The target was a YxeA family protein from Bacillales. Its binding site lay across beta strands and adjoining loops, where hydrophobic side chains sat among many charged ones, mostly acidic.

Target sequence: MKKKIGWIIATSTALIAAAPLYYFITLSLYEPSEDLYHFPVPTHAKLVGDNEHGHQYDWSRASEENGIPYGFEMVLKANGWEKGEREGASVYYTKGDHTIDLMSTSKHLDILRVDR

Starting nanobody (VHH) sequence: QVQLVESGGGLVQAGGSLRLSCAASGSIFAIHKMGWYRQAPGKQRELVAAIFNDGFATYADSVKGRFTISRGNAKNTVYLQMNSLSVEDTAVYYCAAAKVVRIPGGPKPAFRAYWGQGTQVTVSS

Computed backbone of the complex, before any changes:
């Protein structure tokens, strides 16, 4: 009986501590891009295109079917980006007067400025 | 308010080529990209290629090196050159256009996607 109560307390404490650890680790996987209005960009994404409209990346976690990972959505929300409707492979994000067309396809991520 | 008309689909043998065309008409200003999607039976519609106003293009991994998206001189027409076709490319191909609509006094711009009726591409072995 006493051992089972100790186990329950230990496992509950571990689960409570895991959430803030997950959150801060997830934040560290993304960094703001100055050229994209401080839009978070995965640190492990490989830049393969840079032009007047934005950036293109190879990124193993990009998907069309599932979109972007939940952690990326969490970071976007934490940095003030409002998620718009999905239109094909694109999800549009807005923050203030800025709009980003986020196109996620298999292993490829486009993060593009939408002209005003 | 945007109409998309596809052409160029049909039956082709494996290893062959096809060129799809899509013309946009109507209220076409503020279209910021156009592209091609495809849907095979029992599968979700998927991006094949998209091209932006400046000619910048992106491709699905499955078609890189075989397909080329390009724009016509009038900016309201896009083409998809499909080479080295295989049975897995059999699908209905849809033209798509993405438009940004700004509403005066509104809190943020609206985004609209427009779709064509689709053109069948069938690749026989």
């Amino acid at each position: 009986m006493k051992k089972k109560i100790g186990w329950i307390i230990a496992t509950s404490t571990a689960l409570i501590a895991a959430a803030p650890l997950y959150y801060f680790i997830t934040l560290s996987l993304y960094e703001p891009s100055e050229d994209l209005y401080h839009f978070p960009v995965p640190t492990h994404a490989k830049l393969v295109g840079d032009n007047e409209h934005g950036h293109q990346y190879d990124w193993s976690r990009a998907s069309e079917e599932n979109g972007i990972p939940y952690g990326f959505e969490m970071v976007l929300k934490a940095n003030g980006w409002e998620k718009g409707e999905r239109e094909g492979a694109s999800v549009y994000y807005t923050k203030g007067d800025h709009t980003i067309d986020l196109m996620s396809t298999s292993k490829h991520l486009d993060i593009l400025r939408v002209d005003r | 308010q945007v109409q998309l008309v596809e052409s160029g689909g049909g039956l082709v043998q494996a290893g062959g080529s096809l060129r799809l065309s899509c013309a946009a008409s109507g209220s076409i200003f503020a279209i910021h990209k156009m592209g091609w999607y495809r849907q095979a039976p029992g599968k979700q519609r998927e991006l094949v290629a998209a091209i932006f106003n400046d000619g910048f293009a992106t491709y699905a991994d499955s078609v890189k090196g075989r397909f080329t998206i390009s724009r016509g001189n009038a900016k309201n027409t896009v083409y998809l050159q499909m080479n080295s076709l295989s049975v897995e490319d059999t699908a209905v191909y849809y033209c798509a256009a993405a438009k940004v609509v700004r509403i005066p006094g509104g809190p943020k711009p609206a985004f609209r996607a427009y779709w064509g009726q689709g053109t069948q591409v069938t690749v026989s072995s």

All structures and binding effects described here were computed predictions, not laboratory measurements. Each candidate was made by editing the baseline, the best binder up to that point. Numbering is sequential along each chain and follows no antibody scheme.

## Candidate 1: position 113

Tyrosine went in place of Ala113, a CDR3 residue resting against target Glu87. The complex was predicted to form far less readily. No reliable pose emerged; the ring may have been too bulky.

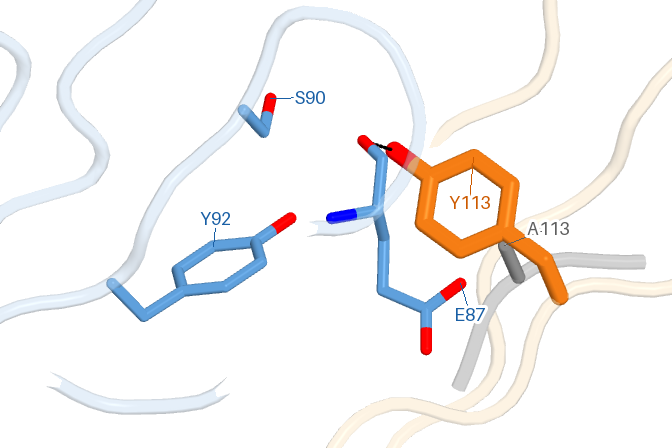
Tyrosine (orange) in place of Ala113 (gray), with target Glu87, Ser90 and Tyr92 (blue). In every panel, a dashed line is a polar contact in that particular model; some don't hold up in repeat predictions, and the text doesn't count them.

## Candidate 2: position 52

Glycine went in place of Phe52, which lay against target Leu112 from CDR2. The edit severely impaired predicted binding. The pose was uncertain, but removing the ring probably cost a hydrophobic contact and loosened the loop.

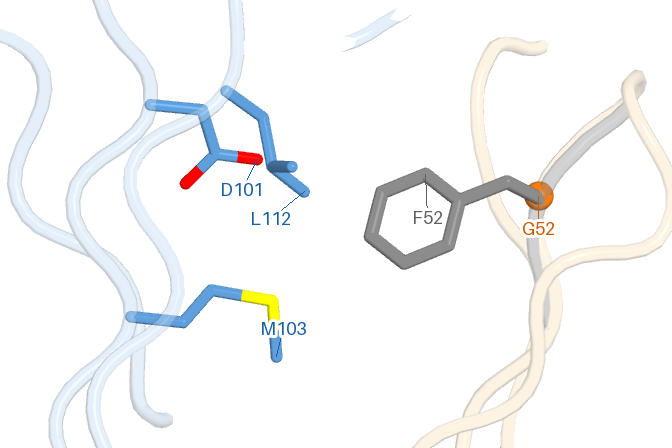
Glycine in place of Phe52, overlaid on the baseline pose, with target Asp101, Met103 and Leu112.

## Candidate 3: position 111

This candidate had tryptophan in place of Phe111, a CDR3 residue touching target Tyr92, Thr99 and Val114. The modeled complex was greatly destabilized. Its contacts could not be assigned, though the larger ring may have crowded the site.

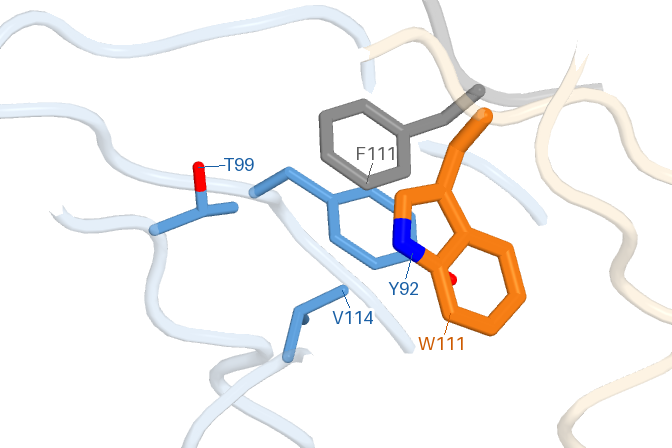
Tryptophan in place of Phe111, overlaid on the baseline pose, with target Tyr92, Thr99 and Val114.

## Candidate 4: position 58

Aspartate went in place of Thr58 in CDR2, which touched target Met103 and hydrogen-bonded to target Asp110. The complex was expected to form less readily. No dependable pose resulted, but repulsion from Asp110 was a plausible cause.

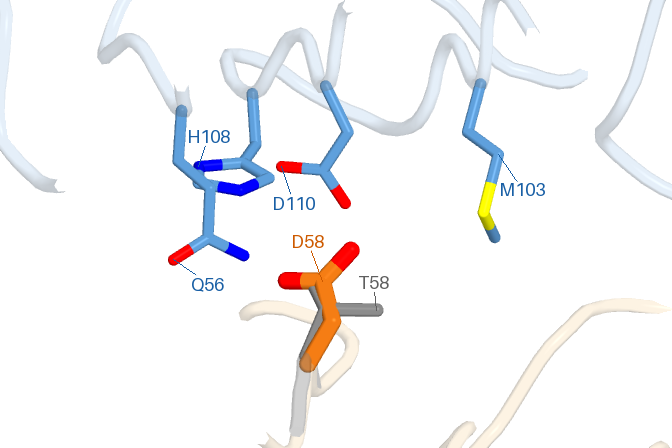
Aspartate in place of Thr58, overlaid on the baseline pose, with target Met103 and Asp110.

## Candidate 5: positions 33 and 102

Asparagine in place of Lys33 came with glutamine in place of Arg102. Lys33, in CDR1, had a hydrogen bond to target Ser90 and a salt bridge to target Asp101; Arg102, in CDR3, had no consistent contact. Together the edits sharply impaired predicted binding and left the pose uncertain. Losing the salt bridge was the likelier cause, though the edits were not separated.

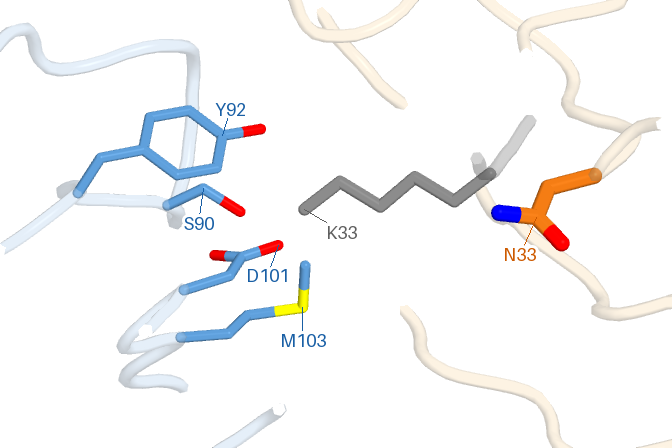
Asparagine in place of Lys33, with target Ser90, Tyr92, Asp101 and Met103.

## Candidate 6: position 111

Valine went in place of Phe111, whose ring met target Tyr92, Thr99 and Val114. The modeled complex was greatly stabilized, and this became the baseline. Val111 touched only Tyr92. Its smaller size may have let nearby binder His32 settle better, since that residue now hydrogen-bonded to target Asp101 instead of Tyr92.

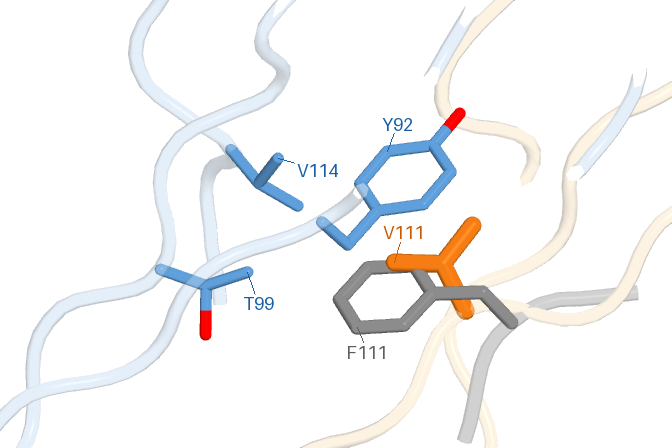
Valine in place of Phe111, with target Tyr92, Thr99 and Val114.

## Candidate 7: position 33

Phenylalanine went in place of Lys33, the partner of target Ser90 and Asp101. The complex was predicted to form far less readily. No trustworthy pose was found, probably because a nonpolar ring could supply neither the hydrogen bond nor the charge.

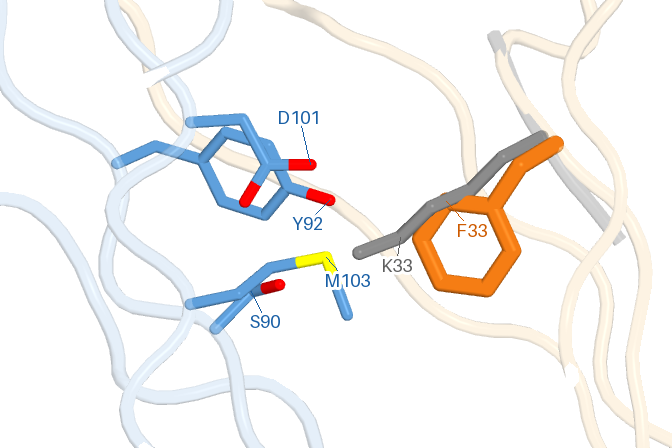
Phenylalanine in place of Lys33, overlaid on the baseline pose, with target Ser90 and Asp101.

## Candidate 8: position 32

The edit was serine in place of His32, a CDR1 residue that lay against target Tyr92 and Val114 and hydrogen-bonded to target Asp101. It impaired predicted binding. Serine held no lasting contact and was probably too short to reach. A new contact between binder Lys108 and target Thr94 did not compensate.

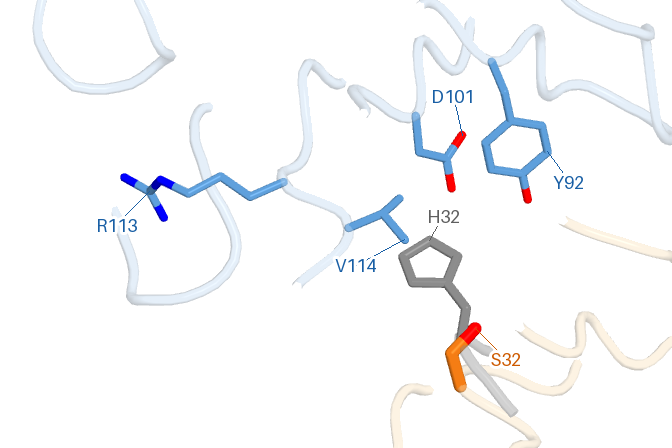
Serine in place of His32, with target Tyr92, Asp101 and Val114.

## Candidate 9: positions 50 and 107

Serine in place of Ala50 (CDR2) came with asparagine in place of Pro107 (CDR3). Neither old residue consistently touched the target. The modeled complex was stabilized, and both edits were carried forward.

Ser50 grazed target Met103, while Asn107 had no regular partner. Binder Thr58 gained contact with Met103, and binder Asp61 met target His108 and hydrogen-bonded to it. A small shift in seating may have helped, but neither edit could be credited alone.

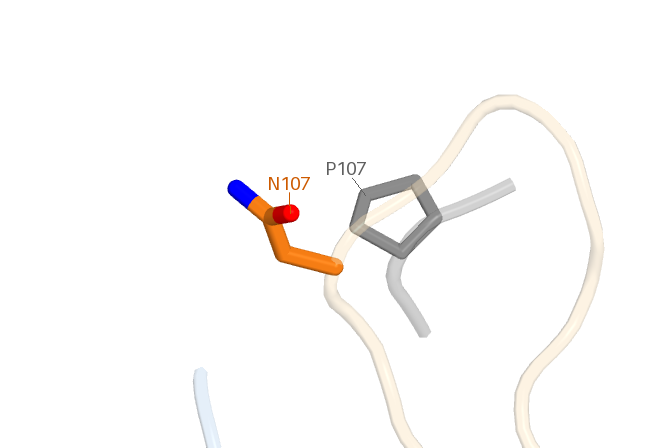
Asparagine in place of Pro107, with no target residue near enough to draw.

## Candidate 10: position 113

Lysine went in place of Ala113, which touched target Glu87 and now hydrogen-bonded through its backbone to target Glu85. The complex was expected to form far less readily, and its pose was unresolved. Lack of room may have outweighed any attraction to the glutamates.

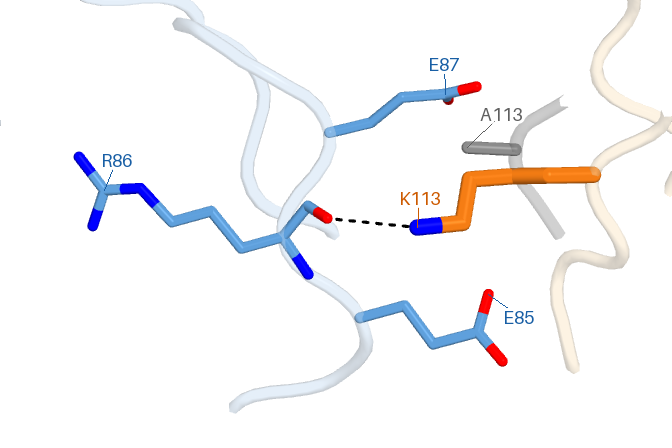
Lysine in place of Ala113, with target Glu85, Arg86 and Glu87.

## Candidate 11: position 111

Phenylalanine returned in place of Val111, which touched target Tyr92. The edit greatly impaired predicted binding. The ring regained target Thr99 and Val114, but binder His32 lost target Asp101 and Val114 and moved its hydrogen bond to Tyr92. The extra packing apparently came at a neighbor's expense.

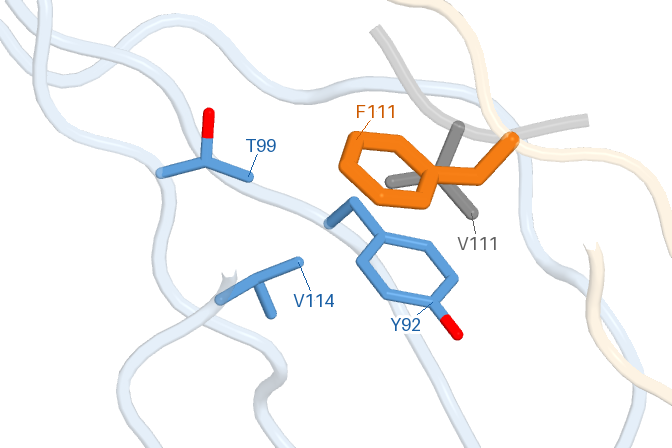
Phenylalanine in place of Val111, with target Tyr92, Thr99 and Val114.

## Candidate 12: position 113

Glutamine went in place of Ala113, which contacted target Glu85 and Glu87. The modeled complex was strongly destabilized. Glutamine still touched Glu87, but hydrogen bonds from binder Tyr37 to the Glu87 backbone and from binder Asp61 to target His108 disappeared, as did binder His32's packing against target Asp101. The longer side chain may have pushed the binder out of position.

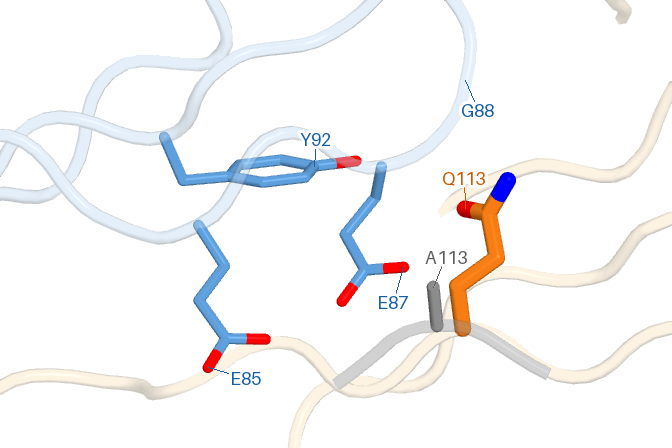
Glutamine in place of Ala113, with target Glu85, Glu87, Gly88 and Tyr92.

## Candidate 13: position 58

Isoleucine went in place of Thr58, which rested on target Met103. The complex was predicted to form more readily, and the edit joined the baseline. Ile58 kept the same partner. Branched like threonine but wholly nonpolar, it probably suited the methionine better.

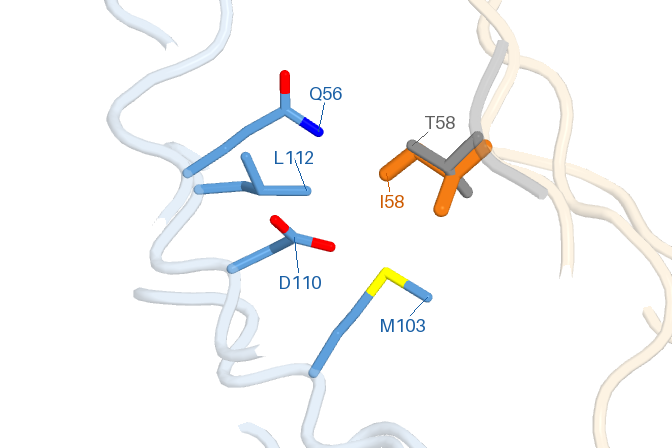
Isoleucine in place of Thr58, with target Met103, Asp110 and Leu112.

## Candidate 14: position 50

Aspartate went in place of Ser50, which brushed target Met103. The edit left predicted binding about the same and was not kept. Asp50 made similarly light contact. Binder Tyr37 and Trp115 lost contacts with target Glu87, and binder Ala113 lost its bond to target Glu85. The contacts did not explain why those losses were tolerated.

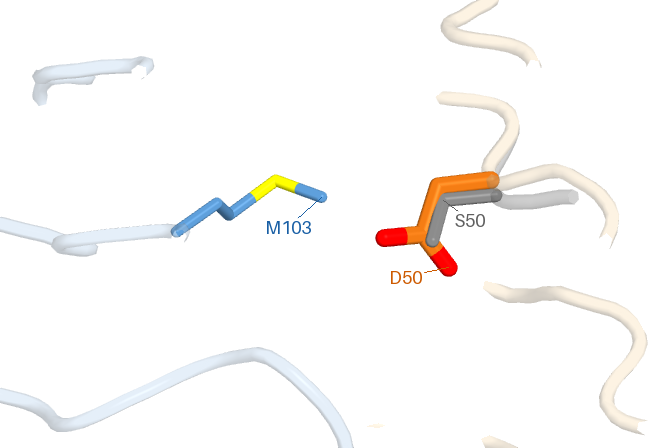
Aspartate in place of Ser50, with target Met103.

## Candidate 15: position 109

This candidate had aspartate in place of Pro109, a CDR3 residue lying against target Asp97. The modeled complex was about as stable, so the baseline stood. Asp109 formed a salt bridge with target Arg116, perhaps only offsetting the loss of proline's packing and rigidity.

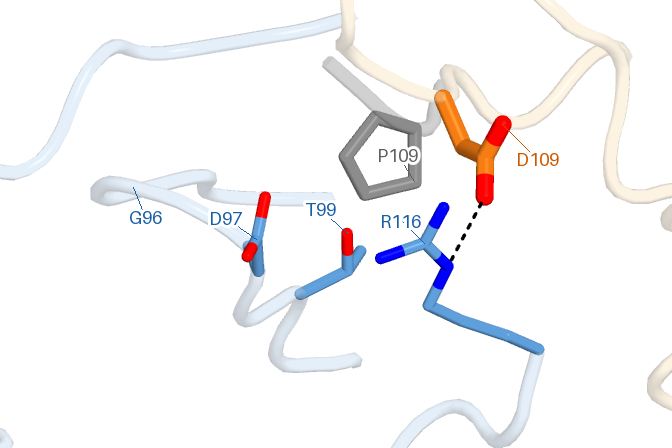
Aspartate in place of Pro109, with target Asp97 and Arg116.

## Candidate 16: position 111

With Ile58 now in the binder, phenylalanine again went in place of Val111, the neighbor of target Tyr92. The complex was predicted to form far less readily. The ring added target Thr99 and Val114, and Ile58 reached target Asp110. However, binder His32 lost target Asp101, and binder Ala113 lost its bond to target Glu85, again suggesting that the ring disturbed nearby polar contacts.

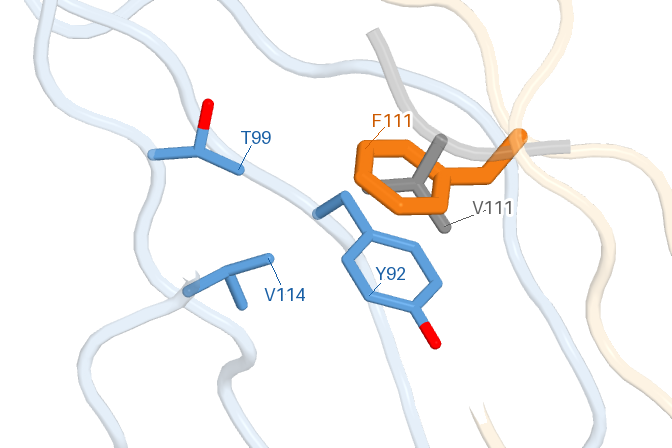
Phenylalanine in place of Val111, with target Tyr92, Thr99 and Val114.

## Candidate 17: position 58

Alanine went in place of Ile58, which lay against target Met103. The edit severely impaired predicted binding. Alanine only skimmed the methionine, its methyl group probably too small to cover that hydrophobic surface.

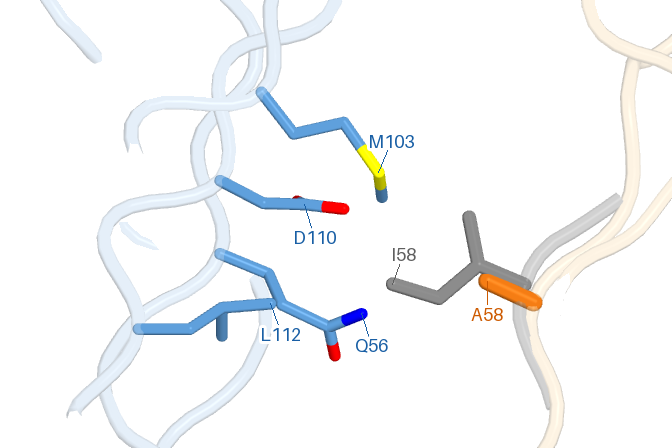
Alanine in place of Ile58, with target Met103, Asp110 and Leu112.

## The resulting design

Candidate 13 was the best overall, with a confidently modeled interface and far better predicted binding than the start. It carried serine in place of Ala50, isoleucine in place of Thr58, asparagine in place of Pro107 and valine in place of Phe111.

Final sequence: QVQLVESGGGLVQAGGSLRLSCAASGSIFAIHKMGWYRQAPGKQRELVASIFNDGFAIYADSVKGRFTISRGNAKNTVYLQMNSLSVEDTAVYYCAAAKVVRIPGGNKPAVRAYWGQGTQVTVSS

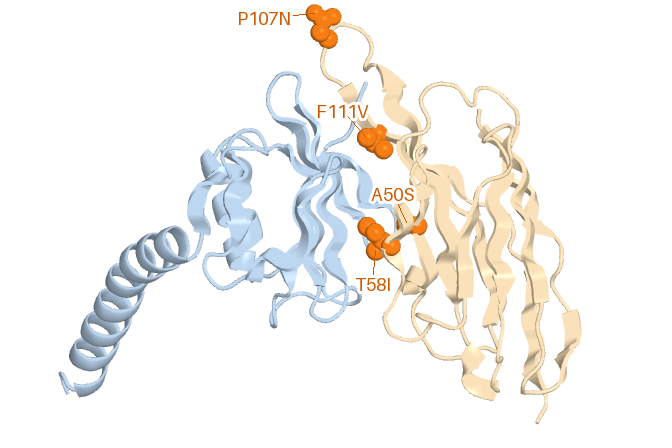
The final complex, with the target pale blue, the binder pale orange and side chains differing from the start as orange spheres.

## What the predictions favored

Around target Asp101, the predictions favored two polar binder residues: lysine at 33 for a salt bridge, and histidine at 32 for a hydrogen bond and packing against target Tyr92. Over target Met103 and Leu112, they favored substantial hydrophobic side chains, isoleucine at binder position 58 and phenylalanine at 52. In CDR3 they favored compact ones, valine at 111 and alanine at 113. Binder framework residues, including Tyr37, Leu47, Asp61 and Trp115, also contacted the target but were never varied.

Aspartate was tolerated at binder positions 50 and 109 without predicted gain. The edits to avoid, by these predictions, were large aromatic rings at 111, long or bulky side chains at 113, an acidic or very small residue at 58, and removal of the binder's His32, Lys33 or Phe52.